Biochemist: An aspartate sits among the greasy side chains of one helix in our target, an LTXXQ motif family protein from Armatimonas, possibly a single domain of it. The binder is a nanobody.

Target sequence: MNALFFALCLLAPQQAPAVPTDTAKKALAVQEHIADLSLLQSLTPLKLTAPQIEKLLPILKKARERAVELNRQDDEALVGLTGEVAKARAQAIAEGTFPETIEKRIGETQRLAASRRLETTRKTVAEVLESLREILTPTQKDEIEQQSEKFFGGKRVPKEYGKEPSKAPKSVVQDLAISAYIERVLLFDRSITLLELIKAAASKSAN

Starting nanobody: QVQLQESGGGLVQAGGSLRLSCAASGNRYAIWNAGWYRQAPGKEREFVAAILIGDRTHYADSVKGRFTISRDNAKNTVYLQMNSLKPEDTAVYYCASYSSGYWGQGTQVTVSS

Structure prediction before any mutation:
């Protein structure tokens, strides 16, 4: 599964719940906090200091803003198809035929949206990686490498790249591990909230 | 499925140059983290060069200064420019996608004295 698409996309809603109950709303809140615990299992062992979090948060917030803007652009592109799709739908209902160009138009719109998101994701991951390489201590990088078994373990195809005989240099393995940590842990929306809370807790403990 | 297709190998005299290409298909992120490996007859496959997201590059000591890895994201292609070739550079060269975990089929490079 390509975690890069999911790291910068909001989970696509399939559809709104039919009738949200008070119990359903409470259950969603608990699900969110359960997900937070999973993120915290990866975030807290890193032992980020308040100054490190202060450097990281603007970078992650910028990544979030880019994701929101991509969503807006995708929505505008879809709305731009309104007339052509409505016409094609009416033709299919009335005549049982489809304009020859409608599939190409929809496909082109979808391909352009995917290309924008892919390029923005690549740029964003590269920028966060450069910042983390400078922000993190060697011990923190070692922790991320240890966690990388979760991301590359068992069913991970490229095990041979980090092991004999086709072992990549440690710097390559480290960059791959940090990139996976960005995609799997840091680029979630909830990680911004959790890092702010971790920073606040660290400041109170110092006093 | 990701497919990696190497090209540009061949026979060249010592001191010469070759440029290898690795064209990826199947997805457009296959080369975001990619590398070149080589395997001489009777030897284990060894690391040659890597290009990672953010354009950071890495080289084996035996090729530093002679080989240059590069990438064209628009063409979904990774390159290895090999200059000042030596007989000990003779090997099958493989493209690797760290992002997807696939290898290419390899291209033969033969450097004659």
């Amino acid at each position: 599964m390509n975690a890069l698409f999911f790291a910068l996309c909001l989970l696509a809603p399939q559809q709104a719940p039919a009738v949200p109950t008070d119990t359903a709303k409470k259950a969603l809140a608990v699900q969110e906090h359960i997900a937070d615990l999973s993120l915290l299992q990866s975030l807290t062992p890193l032992k980020l200091t308040a100054p490190q979090i202060e450097k990281l948060l603007p970078i992650l917030k910028k990544a979030r803003e880019r994701a929101v803007e991509l969503n807006r652009q995708d929505d505008e592109a879809l709305v731009g198809l309104t007339g052509e799709v409505a016409k094609a739908r009416a033709q299919a209902i009335a005549e049982g035929t489809f304009p020859e160009t409608i599939e190409k138009r929809i496909g082109e719109t979808q391909r352009l949206a995917a290309s924008r998101r892919l390029e923005t994701t690549r740029k964003t991951v590269a920028e966060v990686l450069e910042s983390l390489r400078e922000i993190l201590t060697p011990t923190q990088k070692d922790e991320i490498e240890q966690q990388s078994e979760k991301f590359f373990g068992g069913k991970r195809v490229p095990k041979e790249y980090g092991k004999e005989p086709s072992k990549a240099p440690k710097s390559v393995v480290q960059d791959l591990a940090i990139s996976a940590y960005i995609e799997r842990v840091l680029l979630f929306d909830r990680s911004i909230t959790l890092l702010e809370l971790i920073k606040a807790a660290a400041s109170k403990s110092a006093n | 499925q990701v497919q990696l297709q190497e090209s540009g190998g061949g026979l060249v005299q010592a001191g010469g140059s070759l440029r290898l290409s690795c064209a990826a298909s199947g997805n457009r992120y296959a080369i975001w983290n990619a590398g070149w490996y080589r395997q001489a007859p009777g030897k284990e496959r060894e690391f040659v060069a890597a290009i990672l997201i953010g354009d950071r590059t890495h080289y084996a000591d035996s090729v530093k200064g002679r080989f240059t890895i590069s990438r064209d994201n628009a063409k979904n292609t990774v390159y290895l420019q090999m200059n000042s070739l030596k007989p000990e550079d003779t090997a099958v060269y493989y493209c690797a996608s760290y992002s997807s975990g696939y290898w290419g089929q390899g291209t033969q490079v033969t450097v004659s004295s």

How should I read what follows?

Structural biologist: Every structure and binding effect here is computed, not measured. That aspartate is the target's D175, on a largely helical site. Numbering is sequential along each chain, not by an antibody scheme. Substitutions are always in the binder, and each round is compared with the baseline, the best design so far.

Biochemist: In CDR1, R28 hydrogen-bonds to the target's S115 and rests against L118. How does R28I alter the interaction?

Structural biologist: The predicted interaction is diminished. Isoleucine still reaches L118 but cannot make the hydrogen bond, and the binder's I53 slips off the target's A126. Those losses may account for the drop. R28 stays.

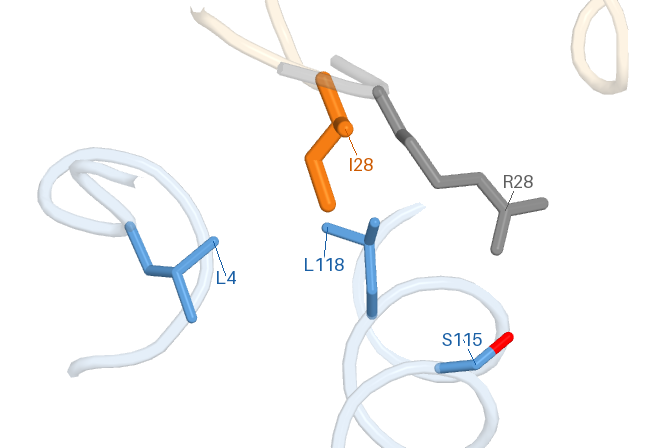
R28I beside target S115 and L118, with the old side chain gray, the new one orange and target residues blue. The close-ups each come from a single predicted structure, whose polar contacts are dashed; the discussion ignores those that don't recur across predictions.

Biochemist: G101, in CDR3, grazes the target's P158 and Y161. Can I order G101H without worrying about losing binding?

Structural biologist: No, predicted binding drops, and the variant has no reliable pose. Perhaps there is no room for a ring, or the loop needs glycine's flexibility. We leave it out.

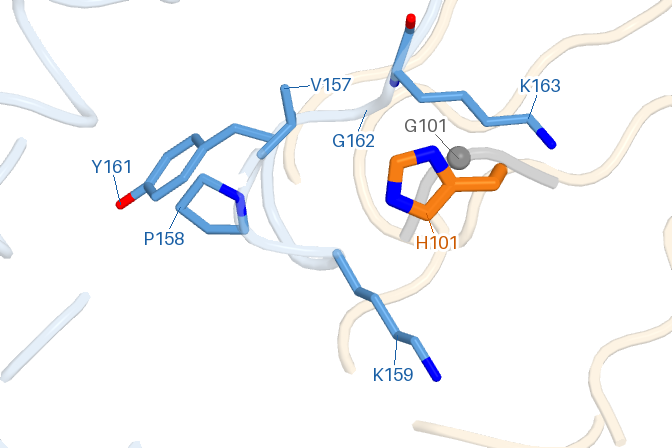
G101H with target P158, K159 and Y161.

Biochemist: Next come A50Y, H58F and Y98E. In CDR2, A50 brushes the target's V172, while H58 touches V172 and hydrogen-bonds to S171. In CDR3, Y98 lies against Y161, V172 and L176. Is this variant worse than the baseline?

Structural biologist: Yes, far worse in the prediction, with no trustworthy placement. A glutamate facing hydrophobic residues is one suspect, but the three effects can't be separated. None is kept.

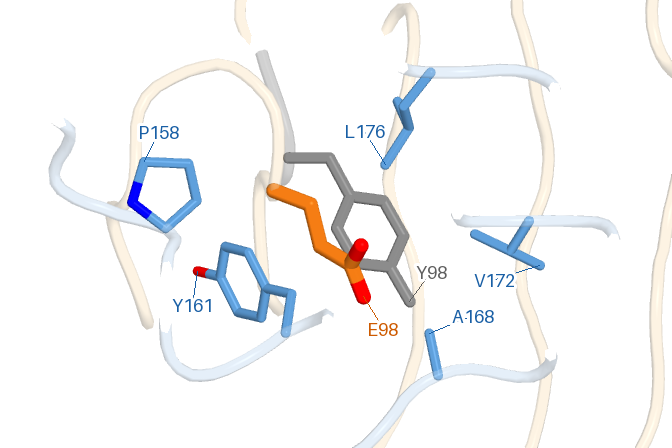
Y98E laid onto the baseline's pose, near target Y161, V172 and L176.

Biochemist: Give me a call on N33R, G54Q and S100Y together. N33 in CDR1 contacts the target's L176, G54 in CDR2 skims A126, and S100 in CDR3 has no lasting partner.

Structural biologist: Cut; modelled binding worsens sharply and the pose becomes uncertain. All three add bulk, so crowding is plausible, though I can't say where.

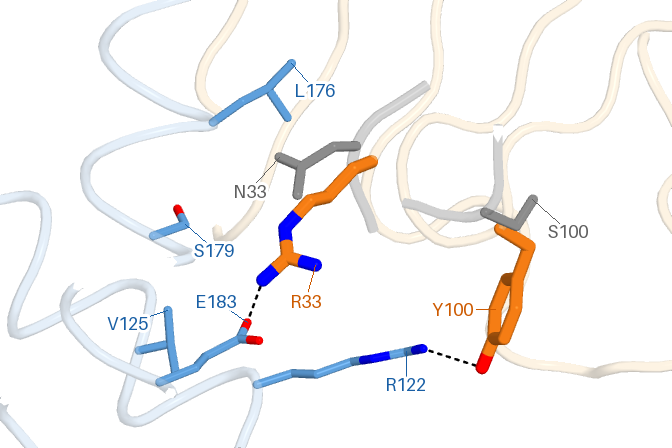
N33R and S100Y with target L176, S179 and E183.

Biochemist: I53, in CDR2, sits against the target's R122, V125 and A126. What does I53Y do to the interaction?

Structural biologist: It greatly diminishes the predicted interaction, leaving no dependable pose. This substitution stands alone, so I infer that a large aromatic ring fits poorly against that stretch of helix. I53 stays.

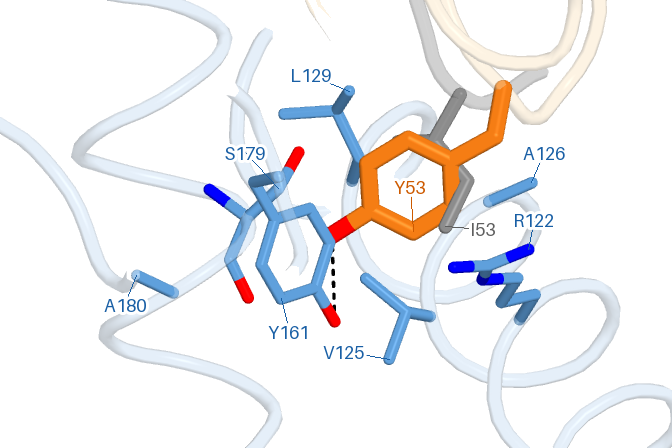
I53Y with target R122, V125 and A126.

Biochemist: Could I safely order A50I, I53L and R56Y together? A50 and I53 sit as before. R56, also in CDR2, forms salt bridges with the target's E130 and D175 and lies against the like-charged R133.

Structural biologist: No, binding is expected to fall steeply, and no convincing complex emerges. Tyrosine can't form salt bridges, but added bulk at 50 or altered branching at 53 could equally be responsible. The baseline stands.

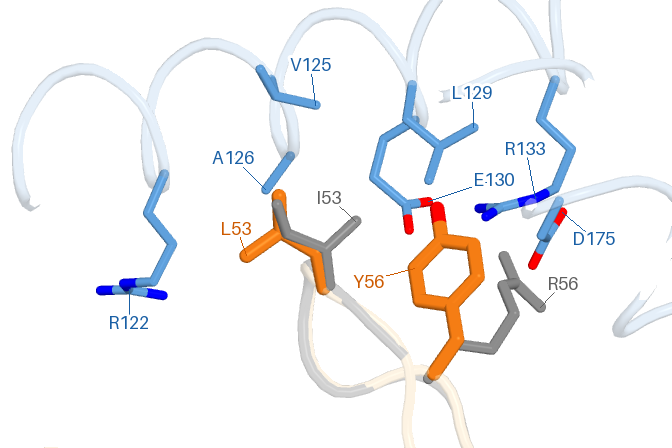
I53L and R56Y laid onto the baseline's pose, near target V125, E130 and D175.

Biochemist: Then take R56Q alone, at that same charged cluster. Is it worse than the baseline?

Structural biologist: No, they're comparable in predicted binding. Glutamine gives up both salt bridges and settles against the target's L129. The binder's L52 gains L176, I53 loses A126, and R71 approaches the target's like-charged R122. Relief from R133's repulsion may offset the lost attraction. With no gain, R56 stays.

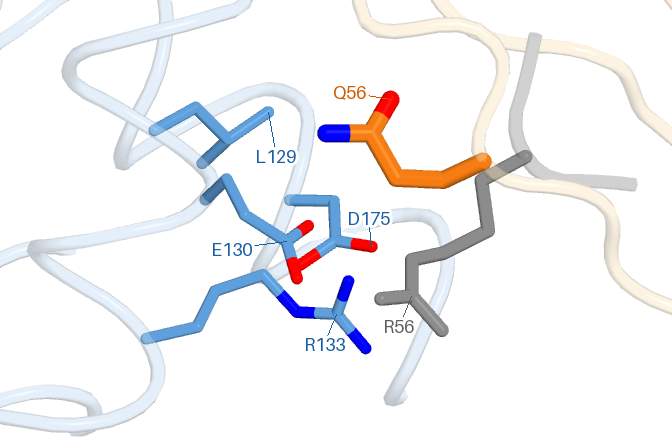
R56Q with target L129, E130, R133 and D175.

Biochemist: Keep, cut or indifferent on Y29H, I53F and Y98M? Y29 in CDR1 leans on the target's L118, I53 on R122, V125 and A126, and Y98 on Y161, V172 and L176.

Structural biologist: Cut; computed binding is much worse, with no credible pose. Another ring at 53 echoes the tyrosine result, although the other two substitutions may contribute.

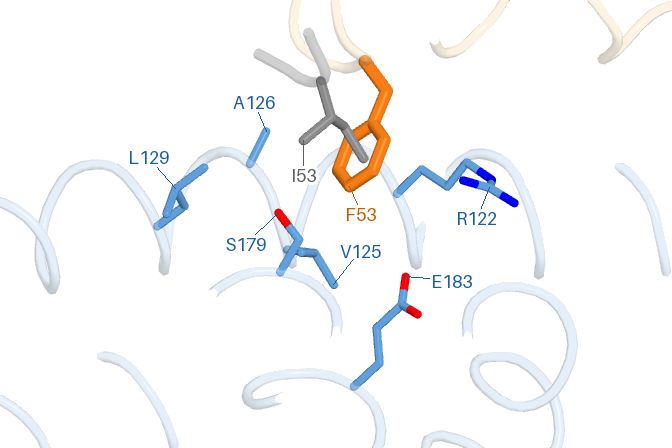
I53F with target R122, V125 and A126.

Biochemist: Now I53V, G54N and S99D. I53 has those same three partners, G54 skims the target's A126, and S99 in CDR3 has no steady contact. How does the interaction change?

Structural biologist: The predicted interaction is greatly enhanced, and this becomes the baseline. V53 holds V125 and A126 but releases R122. N54 fits against A126, L129 and E130 and hydrogen-bonds to E130, while D99 finds no regular partner. Elsewhere, the binder's framework E44 gains a salt bridge with the target's K167, and L52 reaches L176. A smaller residue at 53 may let asparagine settle onto the helix, but no substitution is isolated.

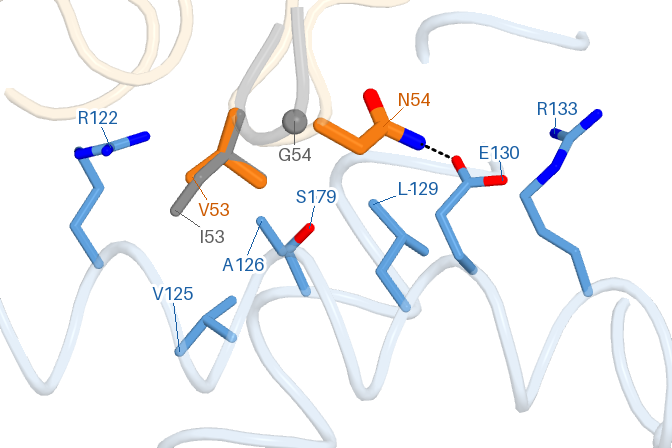
I53V and G54N with target V125, A126, L129 and E130.

Biochemist: Can I order V53L, R56G and A96P without losing binding? V53 touches the target's V125 and A126, R56 pairs with E130 beside R133, and A96 in CDR3 has no stable contact.

Structural biologist: No, binding likely drops a long way, and the model can't place the nanobody with confidence. Leucine might fit badly, or glycine and proline might disturb their loops. All three are discarded.

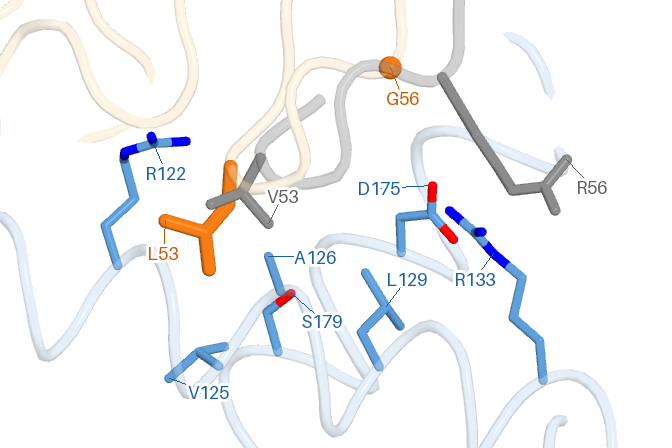
V53L and R56G with target V125, A126 and R133.

Biochemist: In CDR1, Y29 touches the target's L118, W32 spans L118, T121 and R122, and N33 meets L176. Is the variant with Y29H, W32Y and N33D worse than the baseline?

Structural biologist: Yes, it's predicted to be worse. H29 keeps L118, and D33 keeps L176 while adding a salt bridge to K155. Y32 contacts R122 and hydrogen-bonds to the L118 backbone, but loses T121. The binder's V53 also picks up R122, and A96 picks up P158. The new polar bonds may not repay the loss of tryptophan's broad face, though that is only one reading. We keep none.

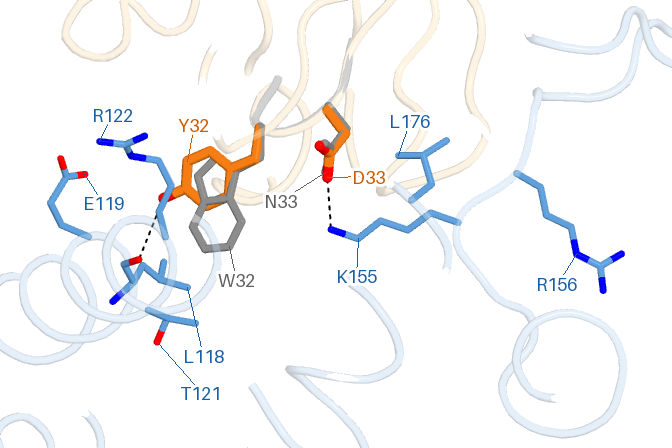
W32Y and N33D with target L118, R122, K155 and L176.

Biochemist: Y98 now rests on the target's V172 and L176. What's your call on Y98F?

Structural biologist: Indifferent; predicted binding is flat. Phenylalanine keeps L176 and lets go of V172, suggesting that the hydroxyl adds little. The baseline retains tyrosine.

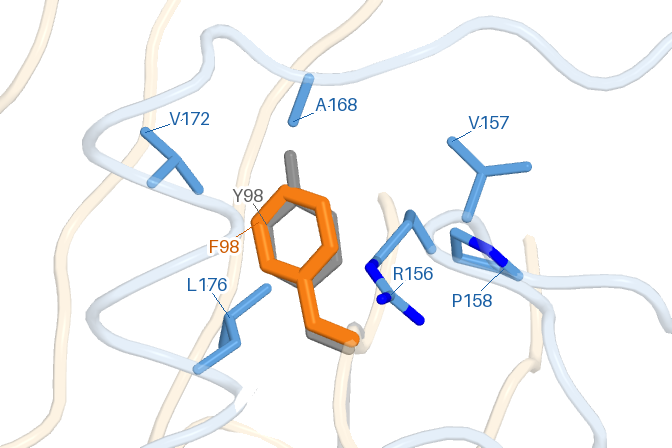
Y98F with target V172 and L176.

Biochemist: Back to W32, across the target's L118, T121 and R122. How does W32E alter the interaction?

Structural biologist: The modelled interaction is greatly diminished. Glutamate touches only R122, without forming a salt bridge. The binder's Y29 gains a hydrogen bond to S115, but R28 loses L118 and E44 loses K167. This patch seems to need broad hydrophobic cover more than an opposite charge. W32 stays.

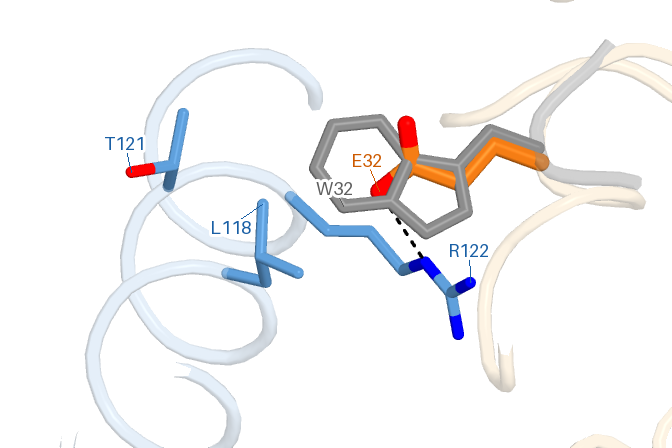
W32E with target L118, T121 and R122.

Biochemist: Would ordering A50F, L52Q and N54Y put binding at risk? In CDR2, A50 contacts the target's V172, L52 covers V172, D175 and L176, and N54 lies along A126 and L129, bonded to E130.

Structural biologist: Yes, expected binding falls heavily, with no well-defined pose. Two new rings could crowd the loop, and glutamine makes a hydrophobic contact polar. Blame can't be divided, and the baseline is unchanged.

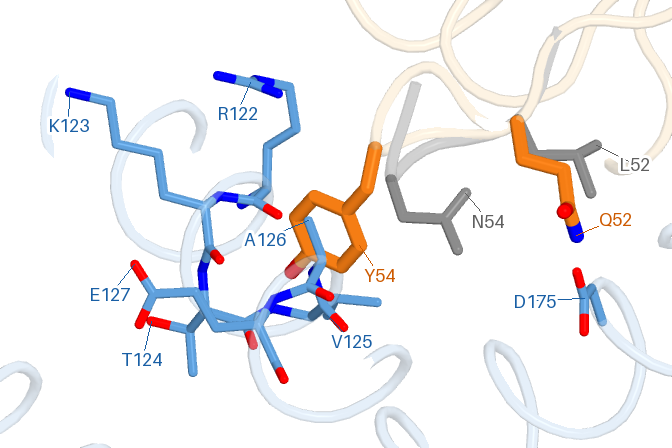
N54Y and L52Q laid onto the baseline's pose, near target A126 and D175.

Biochemist: H58 touches the target's S171 and V172 and hydrogen-bonds to S171. Is H58Y worse than the baseline?

Structural biologist: No, it's predicted to bind better, and it becomes the baseline. Tyrosine keeps both packing contacts and switches its hydrogen bond to D175. Its longer reach probably brings the hydroxyl to the carboxylate while the ring stays against V172.

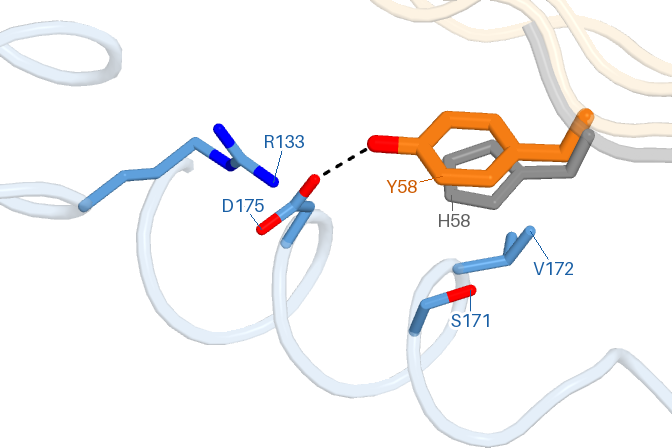
H58Y with target S171, V172 and D175.

Biochemist: Give me a call on R28G, Y98F and D99E. R28 bonds to the target's S115 and touches L118, Y98 now contacts R156 and L176, and D99 has no steady partner.

Structural biologist: Indifferent; computed binding hardly moves, so we don't adopt them. G28 only brushes L118, F98 keeps just L176, and E99 comes near the like-charged E183. The binder's N33 gains a hydrogen bond to S179. Effects may cancel, but the S115 bond looks dispensable here.

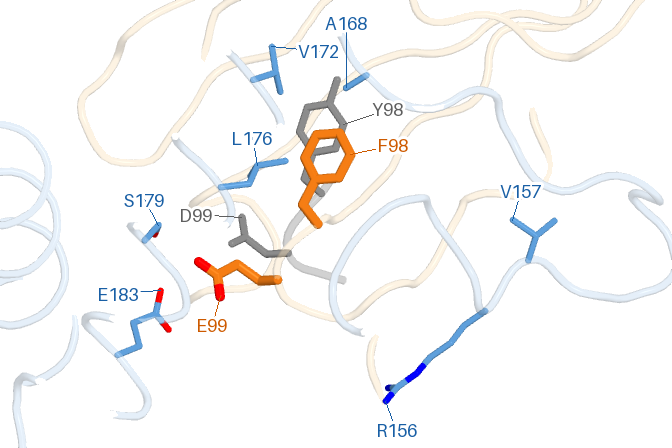
Y98F and D99E with target L176, S179 and E183.

Biochemist: What happens to the interaction with R28T, Y29R and A34M, all in CDR1? R28 sits as before, Y29 touches the target's L118 and hydrogen-bonds to its N2, and A34 has no consistent contact.

Structural biologist: The predicted interaction is enhanced, giving a new baseline. T28 grazes L118, while R29 lies against it and forms a salt bridge with E183. M34 has no steady target contact. The binder's N27 joins in at L118, and R71 no longer sits near the target's R122. Arginine's greasy stem and charged tip plausibly suit position 29, but the credit belongs to the set.

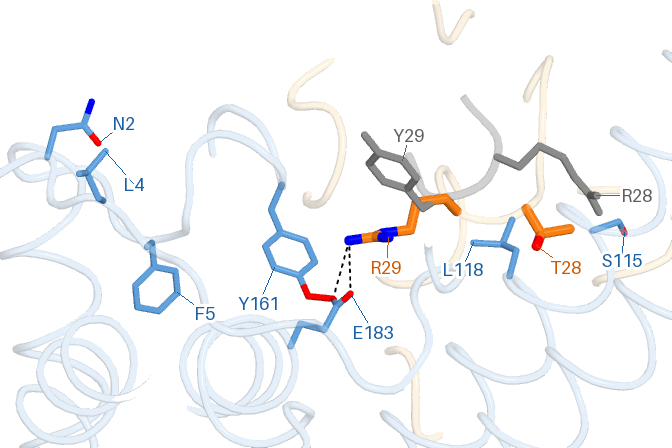
Y29R and R28T with target S115, L118 and E183.

Biochemist: Can I order W32Y, Y58F and S97L without worry? W32 covers the target's L118, T121 and R122, Y58 touches S171 and V172 and bonds to D175, and S97 in CDR3 has no regular partner.

Structural biologist: No, predicted binding drops severely and the pose is unresolved. The variant shrinks the ring at 32, removes the hydroxyl that reaches D175 and enlarges 97, any of which might matter. We discard it.

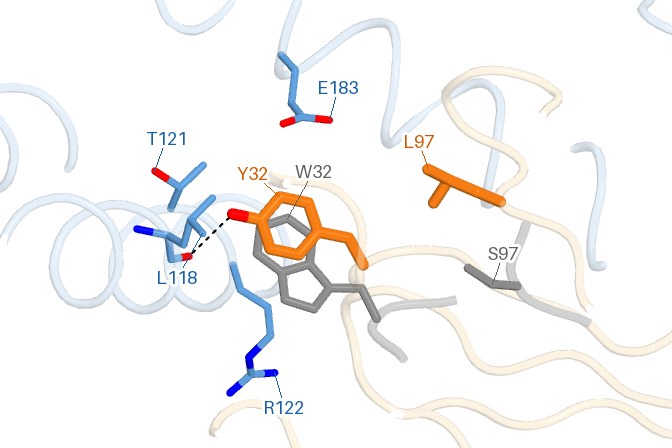
W32Y and S97L with target L118, T121 and R122.

Biochemist: Which design comes out best overall?

Structural biologist: The one carrying R28T, Y29R, A34M, I53V, G54N, H58Y and S99D. It is predicted to bind far better than the starting nanobody, with a confidently modelled interface.

Final sequence: QVQLQESGGGLVQAGGSLRLSCAASGNTRAIWNMGWYRQAPGKEREFVAAILVNDRTYYADSVKGRFTISRDNAKNTVYLQMNSLKPEDTAVYYCASYDSGYWGQGTQVTVSS

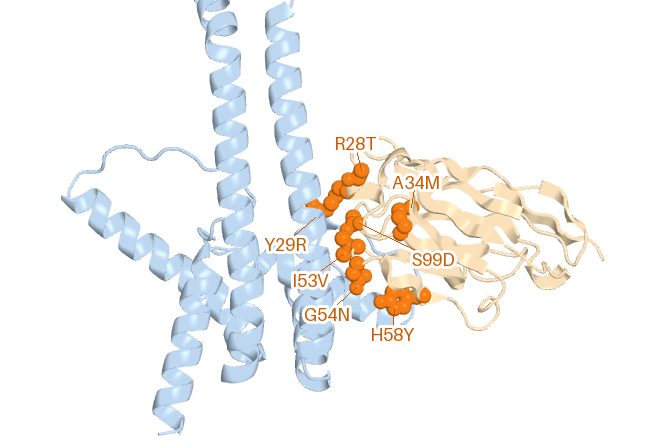
The final complex, with the target pale blue, the binder pale orange and side chains that differ from the start as orange spheres.

Biochemist: So what does this target want from a binder?

Structural biologist: The predictions favor hydrophobic cover on its helices, with well-placed polar groups alongside. The binder's W32 spans the target's L118, T121 and R122, while A50, L52 and an aromatic residue at 98 cover the V172 and L176 patch. Tyrosine at 58 both packs and bonds to D175, the one gain traced to a single substitution.

They also favor compact, beta-branched valine at 53, asparagine at 54 for the target's E130, and arginine at 29 for E183, though each arrived in a group. The binder's framework adds Y37, F47 and W103 against the target's loop from P165 to P169, and E44 against K167. Position 56 tolerates glutamine in the starting design, and 98 tolerates phenylalanine.

The predictions argue against glutamate at 32, tyrosine at 53 and histidine at 101. Bulky residues at 50, leucine or phenylalanine at 53, and tyrosine at 32 are also suspect, but only on the evidence of combined substitutions.